Editing a minibinder against a Janthinobacterium PEP-CTERM protein

The target was a PEP-CTERM protein-sorting domain-containing protein from an unclassified Janthinobacterium, possibly just one domain of it: MKLQSLILAAVLAVSAGGVYAADNKNVDITLAGSAPQWTAHFGADHVADNFVDTFTFAPASGNFLVNGGFTNVSVNRNQYIEFLSATLNGVALQLYATSSGGTTFSGAASIGDLATTAPLILTITGISRGIASYGGNFNIVAVPEPATYGMLLAGLGLIGYAVRRRRS

The starting design was a 79-residue minibinder: QYFFFHQIFNLFNLFSSKNYKLAEKLYGKYFSKEELKLIESLKLTQKEAFEFTAKLQKDFPDRVVSKEEFLKSVKEYLQ

Modelled complex:
């Protein structure tokens, strides 16, 4: 009974100190700049674990064109990040990795000119090999609401359709 | 002046997305207009920007690169 209680307390202490506190980031990022153009910097440090990091970027509403990416900042063969996935509002980023002498030691991700809506949510899944970190930037531009573009395209389509019907 | 590799990667991403005014706003305190034009003249795709940055990481294992070493690498790429 006493020995089992000591083992349980040790297991709980490791669990409380390891998984929930250390490796999964859930961070709100404040944008730099002002309308219609902002930039954001984000990043994380990790210690030899699987991780799922989430970054939420202000502003809370609106339509945006977003580009950017991130790369690991660790160049040691034993201290690097293997990126498994990255999404911005569910849209996958292009992942990159390279190696030297058959060992992967550098990784990155990027996305070019994604039209999307706030909130802007980046999710990164990876594995840290040792103590490693990554950093990145997004460049964010406000755009007119999609309804405006949709009305323009619908109007052009209706004109084209009506012209065809008048001739037929 | 030293740069983290993600700052170098971001500069190339700004050029590839044609965000030249933002690149000058963020990096103009570190580089002259002539130096920024030189870096832009590489015309790197996002994949090439990653490959350039990864080579810098391999060549400079201290997590950062100096402005001098970065610009030397830019000039060597153009040759």
């Amino acid at each position: 009974m006493k020995l089992q209680s000591l083992i349980l307390a040790a297991v709980l202490a490791v669990s409380a100190g390891g998984v929930y506190a250390a490796d999964n980031k859930n961070v709100d990022i404040t944008l730099a700049g002002s309308a219609p153009q902002w930039t954001a910097h984000f990043g994380a440090d990790h210690v030899a674990d699987n991780f799922v990091d989430t970054f939420t970027f202000a502003p809370a509403s609106g339509n945006f064109l977003v580009n950017g990416g991130f790369t690991n900042v660790s160049v040691n063969r034993n201290q690097y990040i293997e990126f498994l996935s990255a999404t911005l509002n569910g849209v996958a980023l292009q992942l990159y990795a390279t190696s030297s002498g058959g060992t992967t030691f550098s990784g990155a991700a990027s996305i070019g000119d994604l039209a999307t809506t706030a909130p802007l949510i980046l999710t990164i899944t990876g594995i840290s090999r040792g103590i490693a970190s990554y950093g990145g930037n997004f460049n964010i531009v406000a755009v007119p609401e999609p309804a405006t573009y949709g009305m323009l395209l619908a109007g052009l389509g209706l004109i084209g359709y009506a012209v065809r019907r008048r001739r037929s | 002046q030293y740069f983290f590799f993600h700052q170098i990667f971001n500069l190339f991403n700004l050029f590839s997305s044609k965000n030249y005014k933002l690149a000058e706003k963020l990096y103009g305190k570190y580089f002259s207009k002539e130096e920024l034009k030189l870096i832009e003249s590489l015309k790197l795709t996002q994949k090439e920007a990653f490959e350039f940055t990864a080579k810098l990481q391999k060549d400079f294992p201290d997590r950062v690169v100096s402005k001098e070493e970065f610009l030397k690498s830019v000039k060597e790429y153009l040759q």

The site consisted mostly of strands rich in glycine, alanine, serine, threonine and asparagine. Binder helix 1 lay against target G69 to T71 and G135 to N139, helix 2 reached target Q37 and T39, and helix 4 covered target Y96 to T98 and F105 to S110. Nothing here was measured: all structures were predicted, and effects on binding were inferred from how the modelled interfaces were rated.

The first variant combined L22Q and V64S. Binder L22, in helix 2, had rested against target Q37 and N139, while binder V64 sat in a loop with no consistent target contact. Together the edits were computed to be favorable, and both were carried forward. The new Q22 kept the contact with target Q37 but not N139, and S64 stayed clear of the target. A glutamine may suit these amide-bearing neighbors better than a leucine, but neither edit was tested alone, so the gain belonged to the pair.

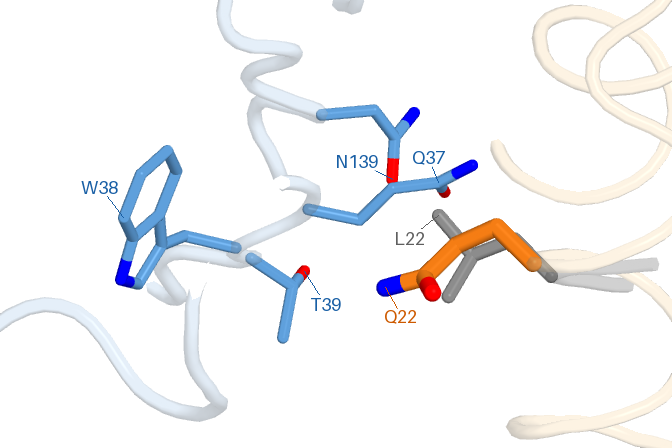
L22Q beside target Q37, W38, T39 and N139, with the old side chain in gray, the new one in orange and target residues in blue. Each close-up shows one of several predicted models, with close polar atoms joined by dashes; the description keeps to bonds found in a majority of the models.

Next came F50L with P61A. Binder F50, in helix 4, had spread across target Y96, A97, T98, S106, G107 and A108, and the loop residue P61 had only grazed target V75. The pair was predicted to be severely damaging and was dropped. The binder could no longer be placed reliably on the target. A glycine flanked by small residues leaves room for a flat ring to lie close to the strand backbone, and leucine probably covered that patch poorly. Losing the proline could also have loosened the loop.

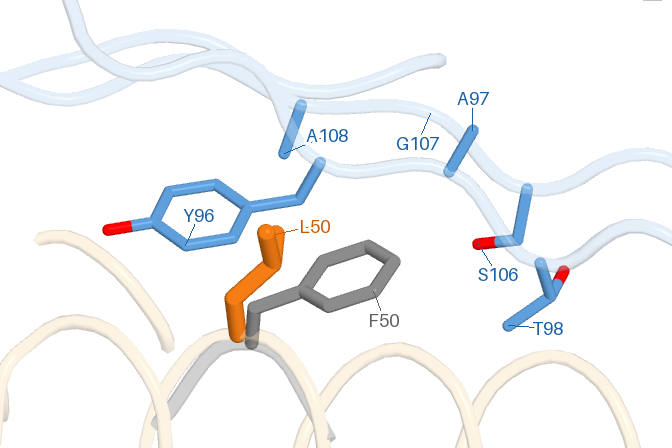
F50L near target Y96 to T98 and S106 to A108.

A54D changed a small residue one turn further along helix 4, where the alanine had lightly touched target T98 and S106. It was expected to hurt badly, and the alanine stayed. No dependable binding arrangement emerged. Aspartate probably brought both bulk and a charge into a tight space, where it would have had to shed water without a positive partner to compensate.

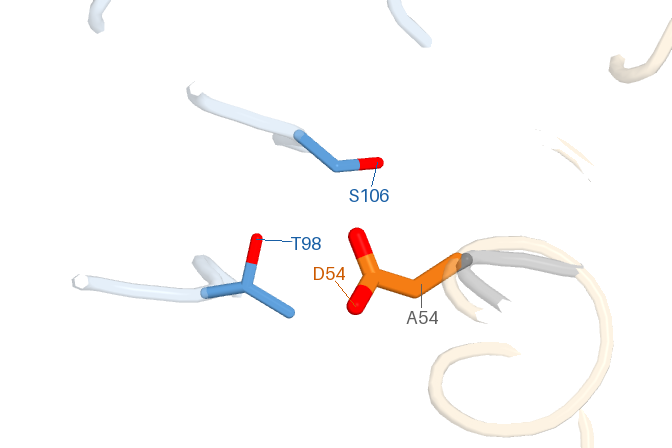
A54D with target T98 and S106.

K58M replaced a helix 4 lysine that had no lasting target contact in the best design so far. The swap was predicted to be tolerated, with no real gain, and was not kept. The methionine did settle against target F105, a natural partner for a flexible hydrophobic chain. That contact may have been too peripheral to add much.

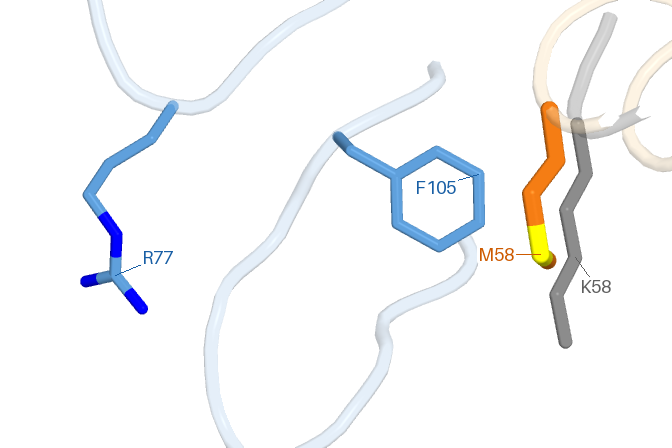
K58M alongside target R77 and F105.

The neighboring position was changed by Q57R. Binder Q57 had formed hydrogen bonds to the backbone of target N72 and to target S106. This edit was computed to be strongly unfavorable, so the glutamine remained. The prediction gave no trustworthy placement for the binder. Glutamine can both donate and accept hydrogen bonds, whereas arginine is longer, charged and only a donor, so it probably could not bridge the same two strands.

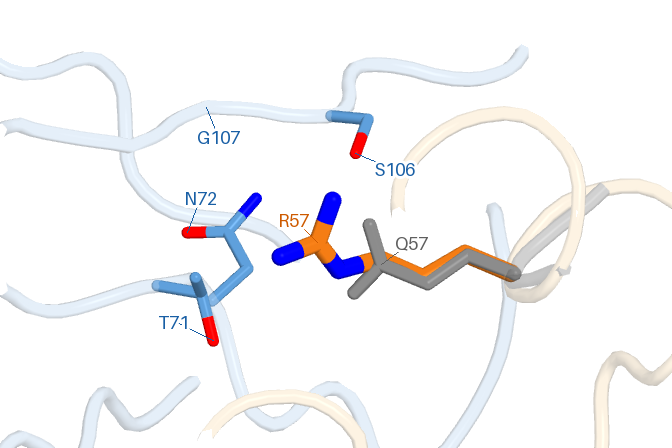
Q57R among target T71, N72, S106 and G107.

S73T added a methyl group to a serine in binder helix 5 that had no regular contact with the target. It was predicted to be highly advantageous and became part of the best design so far. The threonine did not engage the target either. Elsewhere, though, binder N13 gained a backbone hydrogen bond with target N67, and binder Q46 lay against target S110 and hydrogen-bonded to it. The edit may have adjusted how the binder's helices sat together, but local contacts did not explain the size of the effect.

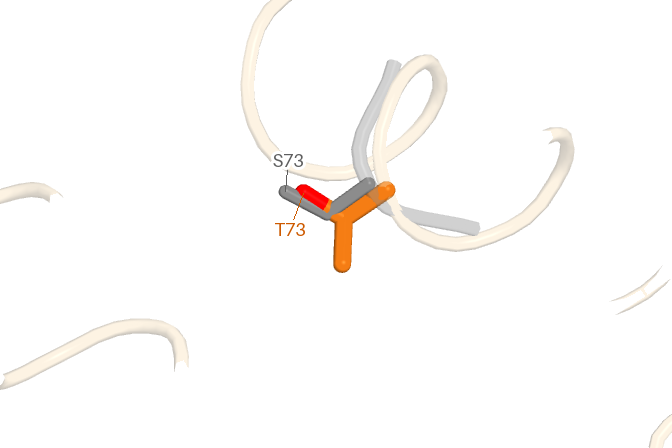
S73T on the binder, with no target residue close enough to be drawn.

The following variant paired F9R with F50Y. Binder F9, in helix 1, had lain over target G69, F70, T71 and S110, while F50 occupied its patch spanning target Y96 to T98 and S106 to A108. The combination was expected to hurt a great deal, and neither edit was retained. No convincing complex was obtained. Arginine put a charge where a nonpolar ring had been, and the tyrosine hydroxyl may have lacked room or a partner. Either could have been responsible, so this did not establish whether tyrosine alone would fit at position 50.

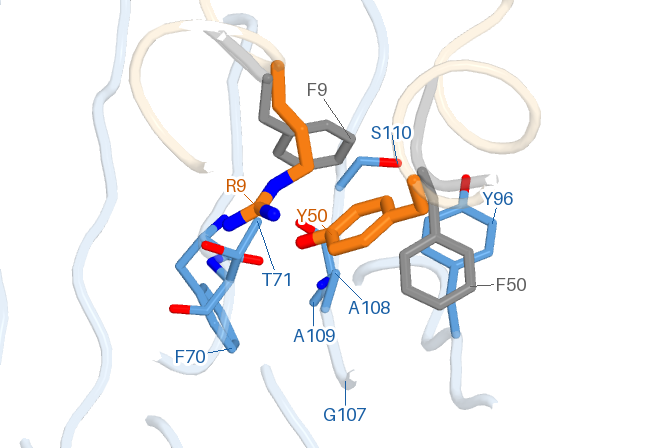
F9R and F50Y with target F70, T71, Y96 and G107 to S110.

S16L put a larger, hydrophobic residue in helix 1, where the serine had just brushed target N67. This was expected to help, and it was adopted. The leucine made no persistent target contact, but the adjacent binder S17 gained a hydrogen bond to target D113. Binder Q46 shifted to lie against and hydrogen-bond with target Y96, giving up its earlier contacts with target S110, and binder F9 also left S110. Leucine favors a helix more than serine does, so it may have steadied this stretch and helped position S17.

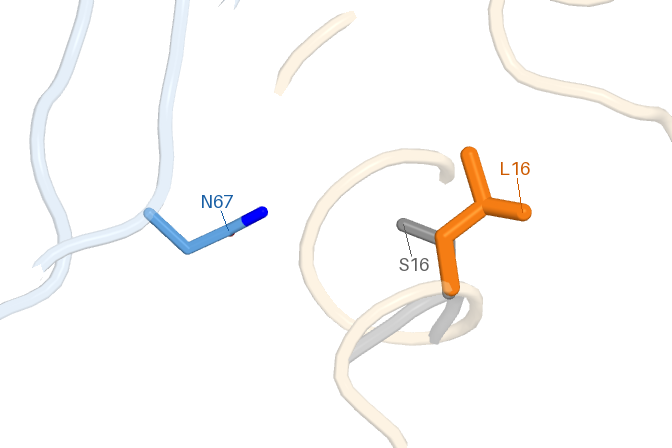
S16L near target N67.

Q46Y then altered that helix 4 glutamine. In the best design so far, it lay against target Y96 and A109 and made hydrogen bonds to Y96 and the backbone of target S110. The change was computed to be very unfavorable and was discarded. The tyrosine rested on target S110 and G112 without those hydrogen bonds. Binder F9, N13 and F50 picked up contacts with target S110, G68 and A108, respectively, but F9 lost target A109, F50 lost target F105, and the bond from binder S17 to target D113 disappeared. The rigid ring apparently could not stand in for the amide and nudged the interface out of alignment.

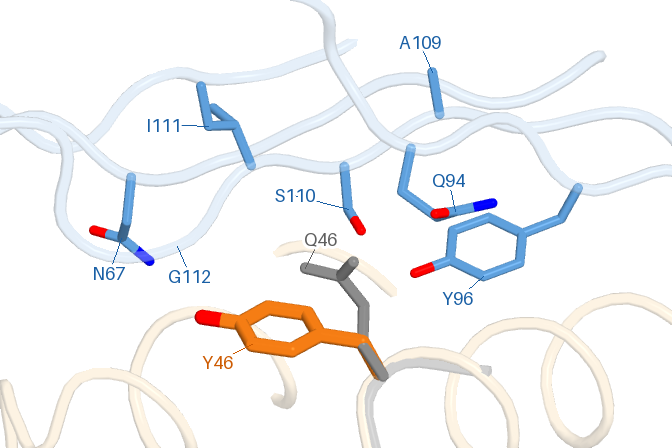
Q46Y near target Q94, Y96 and A109 to G112.

F9V was made on its own, at a ring that by then covered target G69, F70, T71 and A109. Heavy damage was predicted, and the phenylalanine was left in place. The binder had no well-defined position on the target. Valine is hydrophobic but short, branched and less comfortable in a helix, and it probably could not fill the space over target G69. The result suggested that size and shape mattered here along with hydrophobicity.

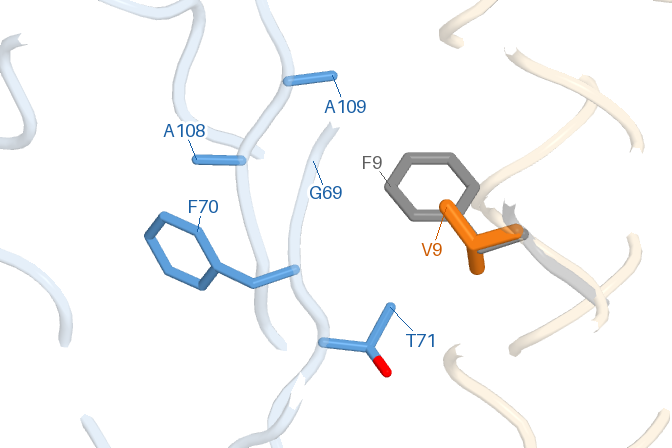
F9V over target G69, F70, T71, A108 and A109.

Q7S shortened a helix 1 residue that had only skimmed target N137. The edit was computed to be essentially neutral and was not taken forward. Serine made the same marginal contact, suggesting that neither side chain contributed much to the interface.

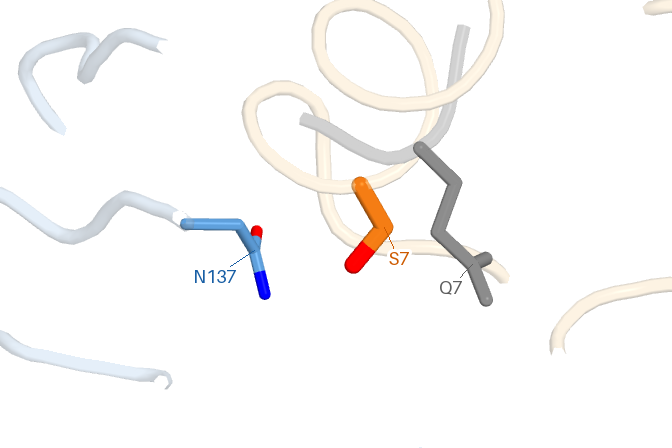
Q7S next to target N137.

Q22M returned to helix 2, where the binder's glutamine lay against target Q37. It was predicted to be very damaging, so Q22 was retained. The variant could not be docked with any certainty. Losing a polar amide beside target Q37 may have contributed, but the starting design had bound in the model with a nonpolar leucine here. The contacts did not account for so large a drop.

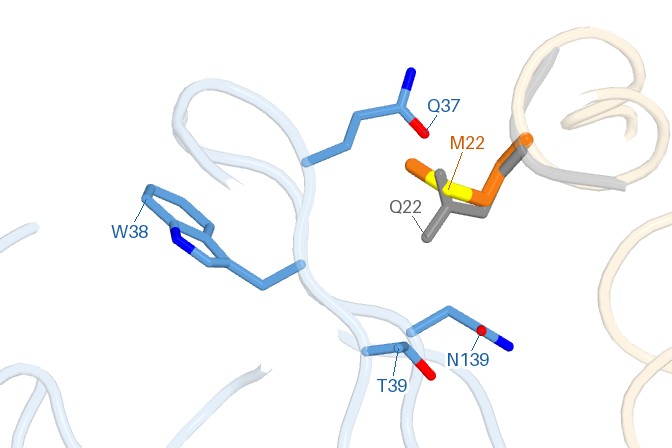
Q22M with target Q37, W38, T39 and N139.

R63Y exchanged a binder loop arginine that had made glancing contact with target V73 and S133. This was predicted to be tolerated without any clear benefit, and the arginine was kept. Tyrosine made similarly faint contact with target V73 and S74. The position seemed to lie at the rim, where neither a charge nor a ring had much to engage.

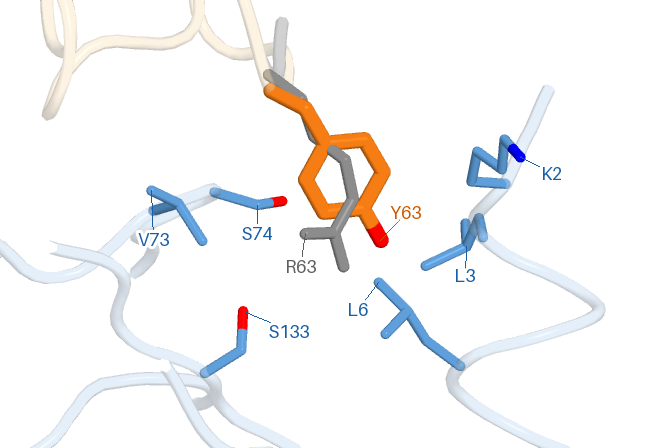
R63Y near target V73, S74 and S133.

Q46F again replaced the glutamine that touched target Y96 and A109 and hydrogen-bonded to Y96 and the S110 backbone. The edit was expected to hurt severely and was rejected. The binder adopted a different pose, with F46 against target S85, T87, T123 and T125. Phenylalanine's side chain cannot make the amide's hydrogen bonds. Taken with the tyrosine result, this suggested that the original site needed a flexible polar group at this position.

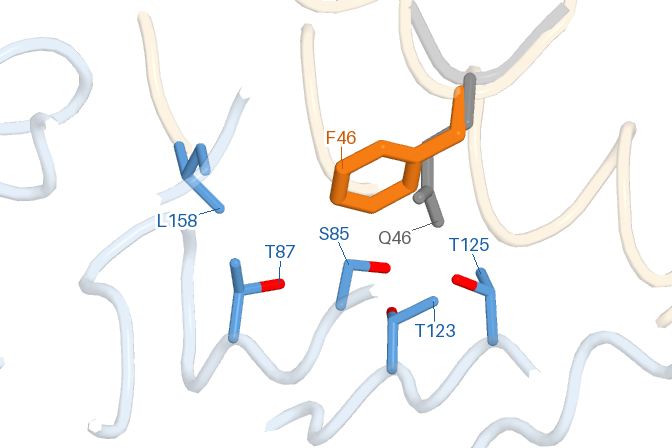
Q46F with target S85, T87, T123 and T125.

N13T changed a helix 1 asparagine that had loosely bordered target N67, G68, G69 and A109. It was computed to be unfavorable and was not carried forward. The threonine pressed against target N67, and binder F9 and Q46 gained contact with target S110, as did binder F50 with target A108. However, F9 lost target F70 and A109, and binder H6 lost its hydrogen bond to target N137. A side chain branching so close to the backbone may have shifted helix 1 enough to weaken those contacts.

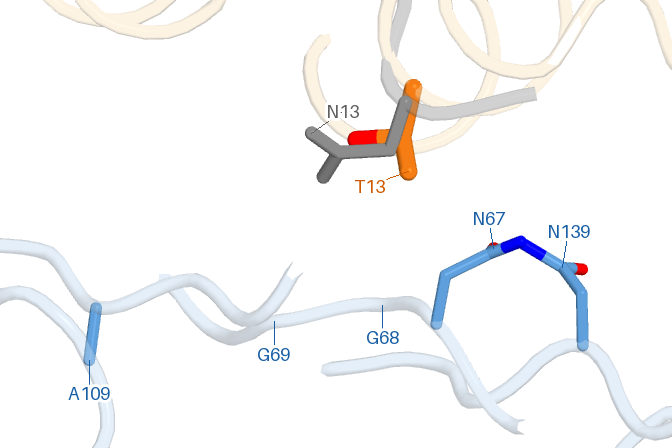
N13T beside target N67, G68, G69 and A109.

Q22R put a long, positive side chain in place of the binder glutamine resting on target Q37. The computed effect was strongly unfavorable, and the glutamine stayed. Arginine hardly reached Q37, and the hydrogen bond between binder S17 and target D113 was lost. Since methionine also fared poorly while leucine and glutamine both gave plausible complexes, this position may have been sensitive to side-chain reach and shape as well as polarity.

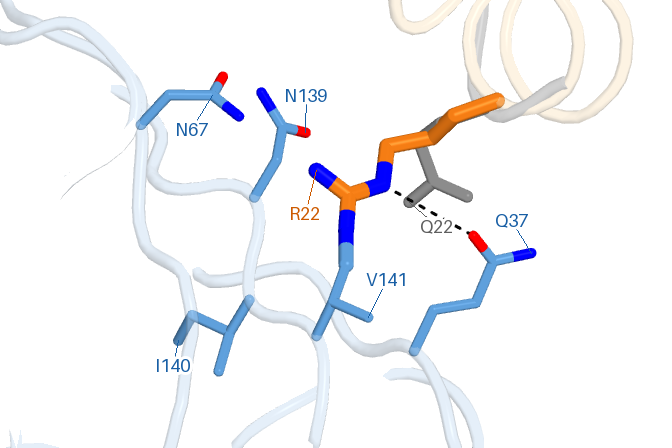
Q22R near target Q37, N67, N139 and V141.

The best design overall carried L22Q, V64S, S73T and S16L. It was predicted to bind far better than the starting design, and its modelled interface was confident.

Its sequence was: QYFFFHQIFNLFNLFLSKNYKQAEKLYGKYFSKEELKLIESLKLTQKEAFEFTAKLQKDFPDRSVSKEEFLKTVKEYLQ

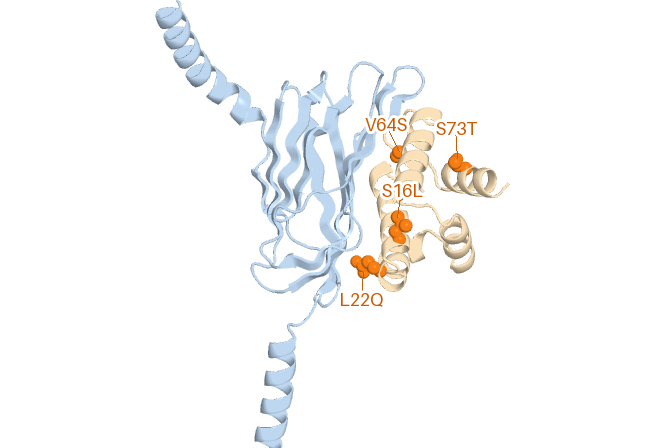
The whole final complex, with the target in pale blue, the binder in pale orange and the side chains that differ from the start as orange spheres.

For this target, the predictions favored flat hydrophobic rings over the glycine-containing strands: binder F9 over target G69 to T71 and A109, and binder F50 over target Y96 to T98 and F105 to G107. The case for F9 was more direct, since F50 was only changed alongside other edits. Around those rings, they favored neutral polar side chains, with binder Q46 bonding to target Y96 and the S110 backbone, binder Q57 to the backbone of target N72 and S74, and binder Q22 resting on target Q37. Binder H6, N10, S17 and N19 added modelled hydrogen bonds to target N137, N139, D113 and Q37, respectively, although they were never edited.

The predictions also favored keeping binder A54 small and uncharged and retaining N13. They argued against valine at binder position 9, threonine at 13, methionine or arginine at 22, aromatic rings at 46, aspartate at 54 and arginine at 57. Positions 7, 58 and 63 accepted the substitutions tried with little change. The favored L16 and T73 had no consistent target contact, so residues that may shape the binder itself deserved attention along with those facing the site.